A binder for the cupin domain protein from Mesorhizobium faces a mixed surface: a partly hydrophobic helix, exposed backbone groups, and proline-bearing loops with charges of both signs nearby. It must cover the nonpolar parts while compensating any polar group that it takes away from water.

Target sequence: MSIQKKSAPAEHLLMFLDTLVSVRLSASAGEDRISIIEHRMPYGSKTPMHIHRKEDEVFHVLDGTMRFRVEGKDTVAHAGQIVLAPKGIPHAFRVESVSGARCLTITTGGDFERMLREMAKPAASAELMPYVEPNLHIQQALAMACARNNIDIIGGPIA

Starting binder, an 82-residue miniprotein: DEEEEELDEDEKKELRELEKKIDKMFRELIKENPGVKNKRVKKNLRALIKYWGYIIFIRRIVRRRARKGGKFGFSDFDLRRQ

Here is the predicted structure of the unmutated complex.
């Protein structure tokens, strides 16, 4: 099977579920294990409600509009805004702009990055695909990868 | 509350059938895959299947009712009480 070469995506461009991701700074680069990952997400992209047991997660919205629910409280964040999901606190988000959204996720410890690398595949192109609800196979893989990386899934996505 | 946003009897039946399907799928996955038997994995998977399934179901109901007249919203519906 040949790889499409319309754009020359960097070797590090990944597809995580329906999200194009790029690890901008790996947790392995520094002693404090700061990880910065850029996400490009289609309209309707969403996470389950979940907890990172061992690391804070910071979202920096770069483009579009994202709804975050942190400990039951909603914040609608636009380009330039930052949302903190503290260690141990339930959170989820949903992309609400029809053109999609782009954000950075910033974590310490490397758990999220490791989970993402276990799940992700090299991107076939830099084109963003429409959001698709995860099928049962994907749900199983996600449950296992999260469990291996100190991430508890405690509920569904924002409705 | 006299204008409750609740499921009608047919919709309740659909929900019960979804719950049975979810339970069956979950039991079969545990049986077929030793990795799913880990307690933390089971907990994560149950949450994903259950709540993602409910969200899809609710969205279908809302779309169906919108085609009939658009008078129902599920934004306040609490799935955890089902």
């Amino acid at each position: 099977m040949s790889i499409q070469k319309k754009s020359a995506p960097a070797e590090h461009l990944l597809m995580f579920l329906d999200t194009l991701v790029s690890v901008r700074l790996s947790a392995s680069a520094g002693e404090d294990r700061i990880s910065i990952i850029e996400h490009r997400m289609p309209y309707g992209s969403k996470t389950p409600m979940h907890i990172h047991r061992k690391e804070d997660e910071v979202f920096h919205v770069l483009d579009g509009t994202m709804r975050f629910r942190v400990e039951g409280k909603d914040t609608v964040a636009h380009a330039g805004q930052i949302v903190l999901a503290p260690k141990g606190i339930p959170h989820a988000f949903r992309v609400e702009s029809v053109s999609g959204a782009r954000c950075l996720t910033i974590t310490t410890g490397g758990d999220f990055e490791r989970m993402l690398r276990e799940m992700a595949k090299p991107a076939a192109s830099a084109e963003l695909m429409p959001y698709v609800e995860p099928n049962l196979h994907i749900q199983q893989a996600l449950a296992m990868a999260c469990a291996r990386n100190n991430i508890d899934i405690i509920g569904g996505p924002i409705a | 509350d006299e204008e409750e946003e609740e499921l009608d009897e047919d919709e309740k039946k659909e929900l019960r059938e979804l719950e049975k399907k979810i339970d069956k799928m979950f039991r079969e996955l545990i049986k077929e895959n030793p990795g799913v038997k880990n307690k933390r994995v089971k907990k994560n998977l149950r949450a994903l299947i259950k709540y993602w399934g409910y969200i899809i179901f609710i969205r279908r109901i809302v779309r169906r009712r919108a085609r009939k007249g658009g008078k129902f919203g599920f934004s306040d519906f609490d799935l955890r009480r089902q």

All structures and binding outcomes here are computed, and none has been measured. Each candidate carries mutations in the incumbent, the best binder so far, and is compared with it.

## Position 44

What consequence does Asn44 to Leu have for binding? Predicted binding becomes far weaker. Asn44, on the binder's second helix, hydrogen-bonds to the backbone of target Ala143, Ile151 and Ile153. Leucine is similar in size but cannot make these bonds, so it probably strands polar groups. The candidate has no reliable modelled placement and is dropped.

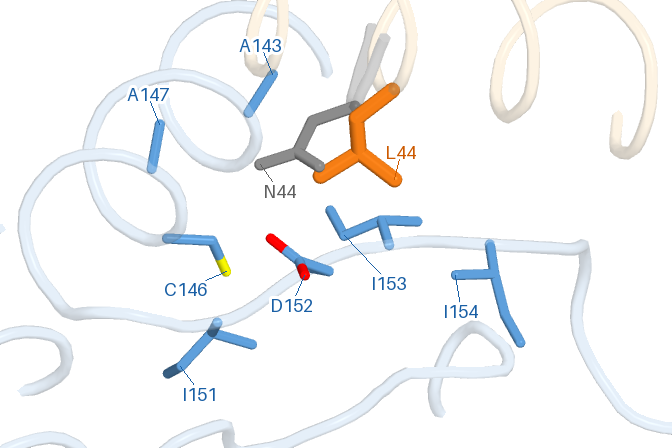
Asn44 to Leu, overlaid on the incumbent's pose near target Ala143, Ile151 and Ile153, with the old side chain gray, the new one orange and target residues blue. In every panel, a dashed line is a polar contact in that particular model; a bond that most other predictions lack is treated as absent in the text.

## Position 45

Would a Leu45 to Lys candidate lose its grip? Yes, its predicted grip loosens greatly. Leu45 lies against Gln139, Gln140 and Ala143 on the target's helix, none of which offers an opposite charge. Burying lysine there is presumably costly, though the candidate's placement is too uncertain to show its contacts. Leucine stays.

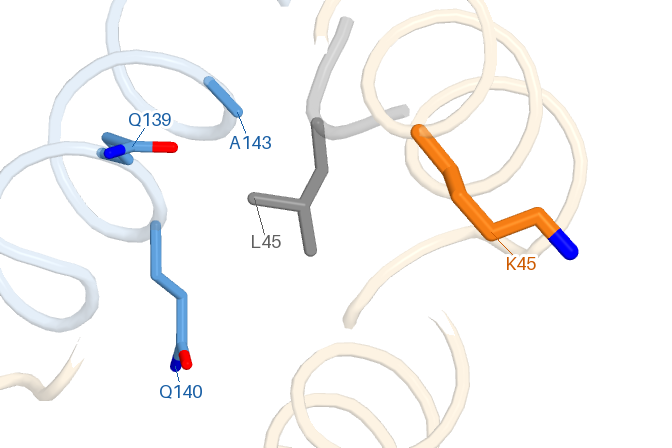
Leu45 to Lys, overlaid on the incumbent's pose beside target Gln139, Gln140 and Ala143.

## Position 51

Would Tyr51 to Gly help or hurt? It is predicted to help greatly. The tyrosine rests on target Gly155 and Gly156, whereas glycine only grazes Gly156 and Pro157. Binder Trp52 gains a hydrogen bond to target Tyr131, while binder Ile49 loses its backbone bond to target Gln139. Removing the ring may let the helix settle better, enough to outweigh glycine's usual cost in a helix. This candidate becomes the incumbent.

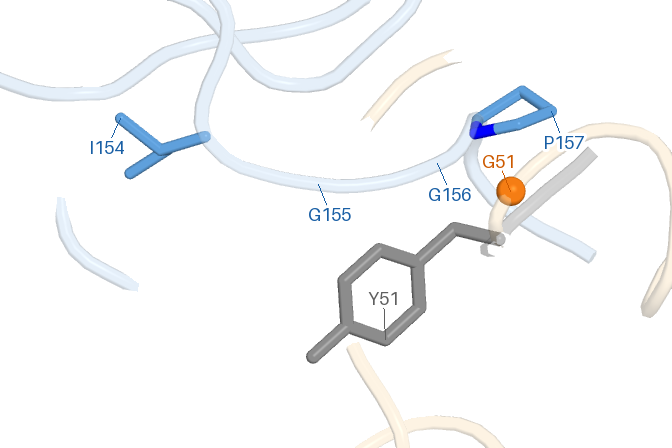
Tyr51 to Gly beside target Gly155, Gly156 and Pro157.

## Position 59

In which direction does Arg59 to Lys push binding? Nowhere much, by prediction. Lysine keeps the salt bridge to target Glu133 but sits near the like charge of target Lys46, and binder Trp52 gains a hydrogen bond to Glu133. The two cations appear interchangeable, and arginine remains.

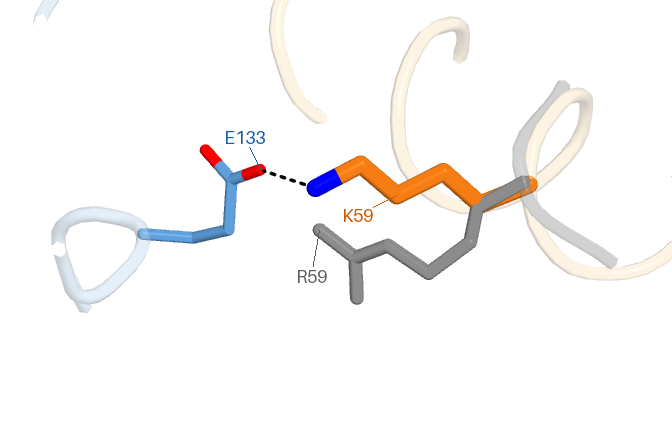
Arg59 to Lys with target Glu133.

## Positions 48 and 55

How is binding affected by Leu48 to Lys with Ile55 to Met? Very negatively, in the prediction. Leu48 nestles among target Pro48, Gln139, Leu142, Ala143 and Ile153, while Ile55 touches target Pro157 and Ala159. A charge in the largely nonpolar pocket is the likelier culprit, but the mutations come together and yield no trustworthy pose. Neither is kept.

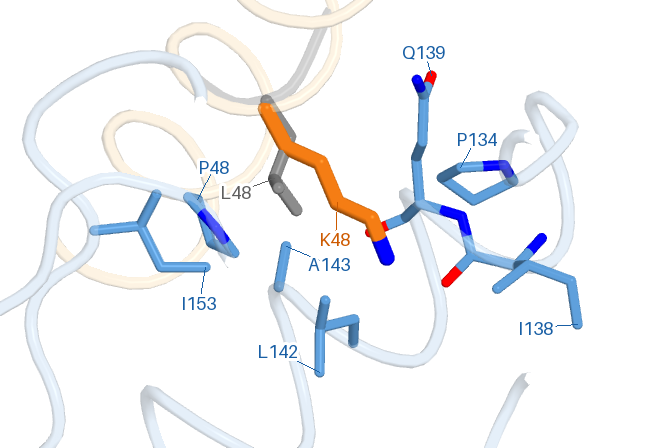
Leu48 to Lys, overlaid on the incumbent's pose among target Pro48, Leu142, Ala143 and Ile153.

## Positions 52 and 55

Does Trp52 to Tyr with Ile55 to Asp leave less affinity than the incumbent has? No, predicted affinity rises. On the target, tyrosine keeps tryptophan's contacts with Glu133, Pro134 and Pro157 and adds Gln139, giving up Thr47, Pro48 and the hydrogen bond to Tyr131. Aspartate still touches target Pro157 and forms a salt bridge with Lys46, despite the nearby negative Glu133. Binder Leu29 loses contact with target Leu136. Either the smaller ring or the new charge pair could explain the gain, and both mutations enter the incumbent.

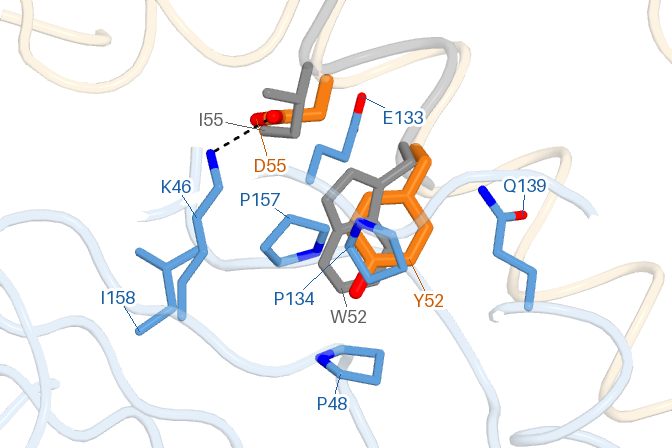
Trp52 to Tyr and Ile55 to Asp among target Lys46, Glu133, Pro134, Gln139 and Pro157.

## Positions 56 and 79

What do Ile56 to Arg and Leu79 to Met do to binding? Predicted binding is essentially unchanged. Isoleucine only brushes target Glu133, while arginine lies against it and forms a salt bridge. Binder Leu29 also regains target Leu136. Position 79, on the third helix, has no lasting contact either way. The new bridge may only repay the cost of shedding water, and the incumbent stands.

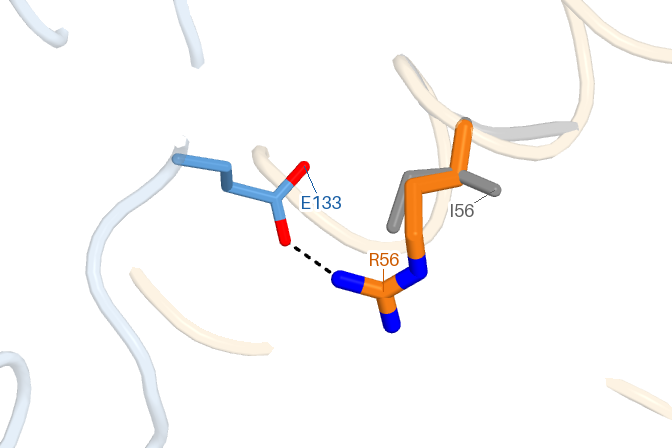
Ile56 to Arg beside target Glu133.

## Positions 59 and 76

Would Arg59 to Asn with Asp76 to Glu loosen the grip? No, the predicted grip stays about the same. Asparagine removes a positive charge near target Lys46 and scarcely touches that residue. Position 76 makes no stable contact, though neighboring binder Phe77 now meets target Tyr43 and Arg94. A cation at 59 seems dispensable here, but neither mutation is adopted.

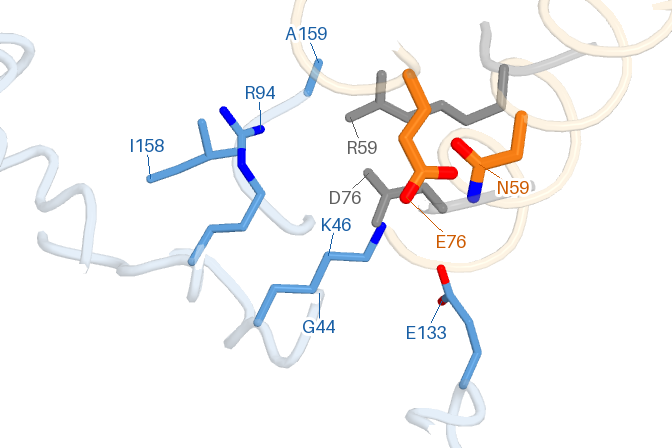
Arg59 to Asn and Asp76 to Glu, with target Lys46, Arg94 and Glu133.

## Positions 2 and 41

Would Glu2 to Gln with Val41 to Leu help or hurt? The pair is predicted to hurt. Position 2 has no lasting target contact, and leucine touches target Ala143 and Met144 just as valine does. Binder Arg40 now presses against target Arg53. Extra bulk at 41 may push these like charges together, although neither mutation is isolated. Both are discarded.

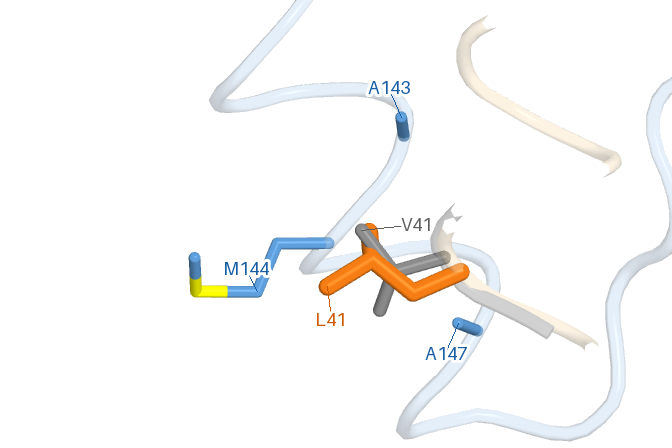
Val41 to Leu beside target Ala143, Met144 and Ala147.

## Position 42

Which way does Lys42 to Ser push binding? Predicted binding stays put. Although it belongs to the binding helix, neither side chain holds a target contact, which probably explains the tolerance. Binder Leu29 and Arg40 pick up target Leu136 and Ala147, respectively, without evident benefit. Lysine stays.

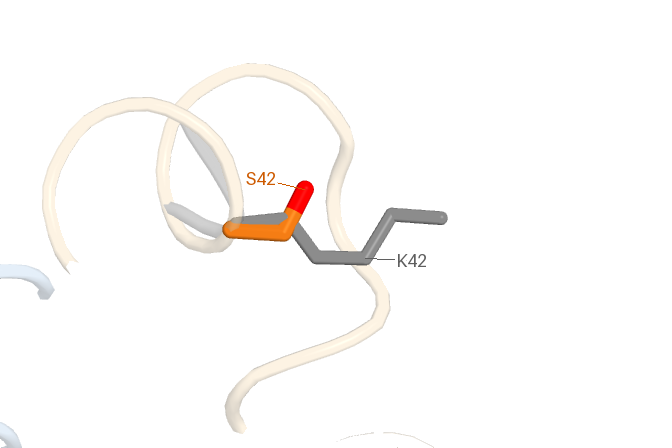
Lys42 to Ser, with no target residue close enough to draw.

## Positions 25 and 76

How is binding affected by Met25 to Asn with Asp76 to Glu? Hardly at all, in the prediction. Asparagine on the first helix touches target Leu136 as methionine does, and position 76 again makes no persistent contact. The Leu136 contact apparently tolerates a polar partner at 25. The incumbent is retained.

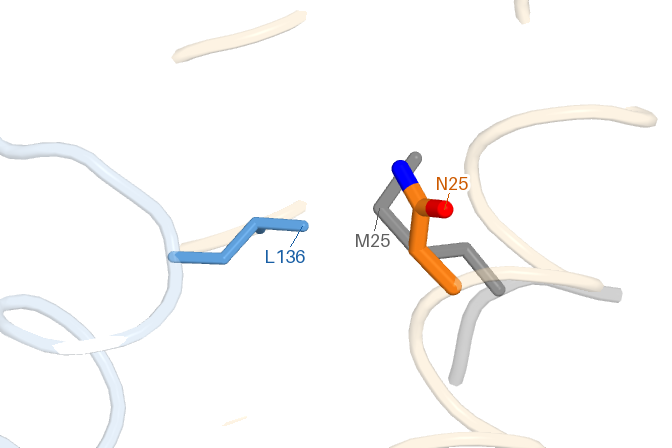
Met25 to Asn beside target Leu136.

## Positions 36 and 56

Does a candidate with Val36 to Leu and Ile56 to Arg retain less affinity? No, it is predicted to hold more. From a binder loop, leucine reaches target Gln140 and Met144, which valine only skims. Arginine again forms a salt bridge with target Glu133. Binder Leu29 gains target Leu136 and Gln140, while binder Met25 loses target Leu136 and binder Val41 loses target Ala143.

Since Arg56 brought no gain alongside Met79, the longer reach of Leu36 is the likelier cause, though the two may cooperate. Both enter the incumbent.

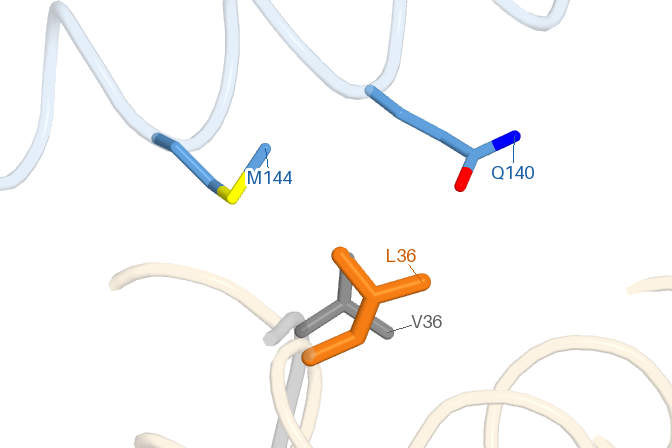
Val36 to Leu beside target Gln140 and Met144.

## Positions 3 and 81

What consequence do Glu3 to Arg and Arg81 to Met have? Essentially none for predicted binding. Arg3 hydrogen-bonds to the backbone of target Ala159, a residue that glutamate does not engage and binder Tyr54 now also touches. Met81 lies on target Tyr43 and Gly44, which arginine only grazes. These contacts near the binder's ends may be too mobile to matter, and neither mutation is kept.

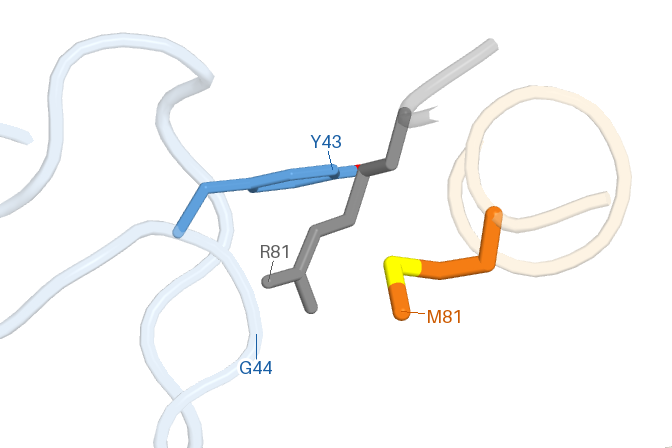
Arg81 to Met beside target Tyr43 and Gly44, with the old binder laid onto the new pose.

## Position 81

Would Arg81 to Asn cost the binder its grip? No, the predicted grip is much the same. Asparagine gives up the faint contact with target Tyr43 and Gly44, suggesting that it contributes little. Arginine remains.

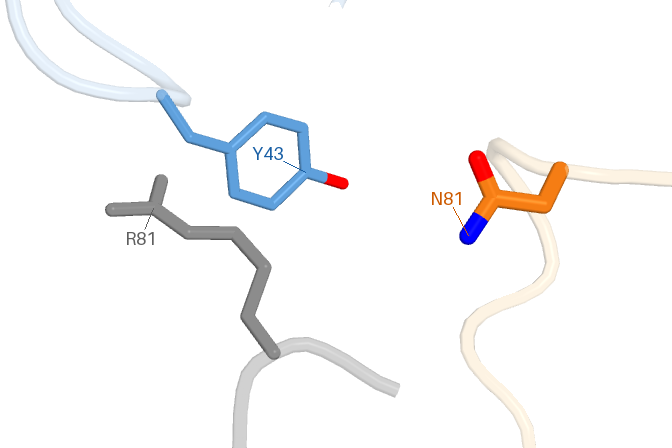
Arg81 to Asn near target Tyr43, with the old binder laid onto the new pose.

## Positions 28 and 81

Would Glu28 to Gly with Arg81 to Met help or hurt? Neither, by prediction. Position 28 has no lasting target contact, though adjacent binder Leu29 loses target Gln140. Methionine this time only brushes target Tyr131, suggesting that it has no fixed seat. The incumbent stands.

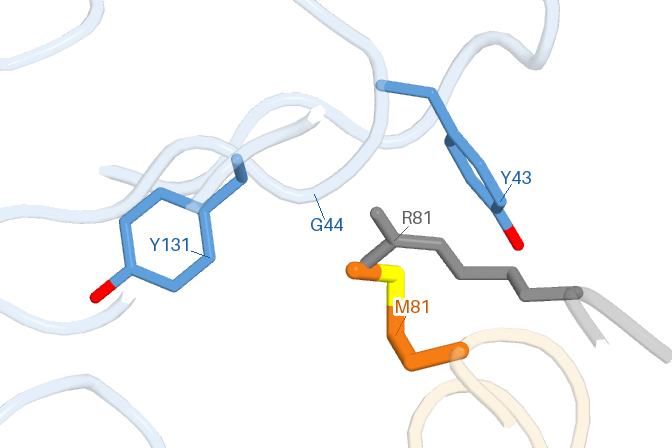
Arg81 to Met near target Tyr43, Gly44 and Tyr131, with the old binder laid onto the new pose.

## Positions 2 and 3

In which direction do Glu2 to Ala and Glu3 to Arg push binding? Neither way, in the prediction. Position 2 remains unengaged, while Arg3 touches target Ala159 but approaches the like charge of target Arg69. The tolerance for alanine also points toward Leu41 as the cause of the earlier loss with Gln2. Neither mutation is adopted.

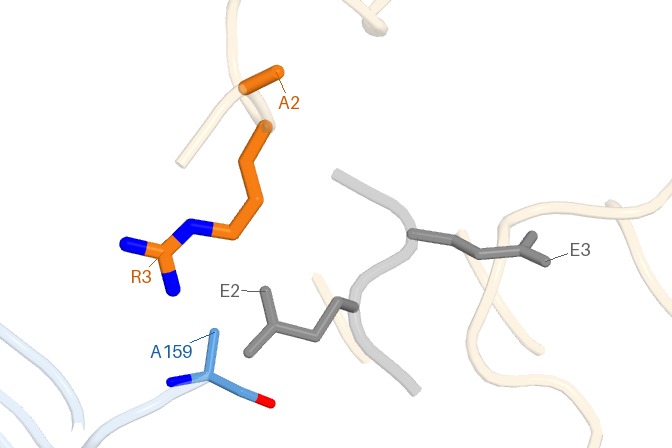
Glu2 to Ala and Glu3 to Arg with target Ala159, the old binder laid onto the new pose.

## What the target asks for

The best design carries Val36 to Leu, Tyr51 to Gly, Trp52 to Tyr, Ile55 to Asp and Ile56 to Arg. Its interface is modelled with confidence, and it is predicted to bind far better than the start.

Final sequence: DEEEEELDEDEKKELRELEKKIDKMFRELIKENPGLKNKRVKKNLRALIKGYGYDRFIRRIVRRRARKGGKFGFSDFDLRRQ

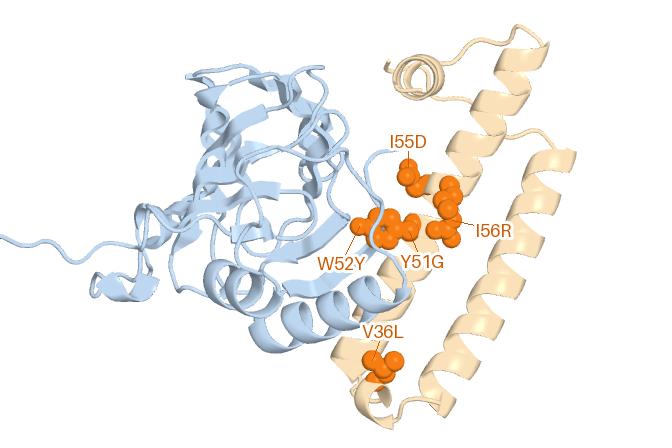
The final complex, with the target pale blue, the binder pale orange and side chains that differ from the start as orange spheres.

The predictions favor an interface centered on the binder's second helix. Asn44 supplies an amide for the target's exposed backbone, Leu45 covers the target's helix, and Leu48 fills the pocket around target Leu142 and Ile153. Leucine at 36 and the shorter valine at 41 suit target Met144, and glycine is preferred to tyrosine at 51. Farther along, the favored combination sets binder Tyr52 against the target's prolines, Asp55 against target Lys46 and Arg56 against target Glu133, though their separate contributions are unresolved.

The predictions argue against a hydrocarbon side chain at 44, a positive charge at 45 and probably 48, a large ring at 51, and probably extra bulk at 41. The mutations tried at 42, at 59 and near the binder's ends mostly make little predicted difference, even when they add contacts.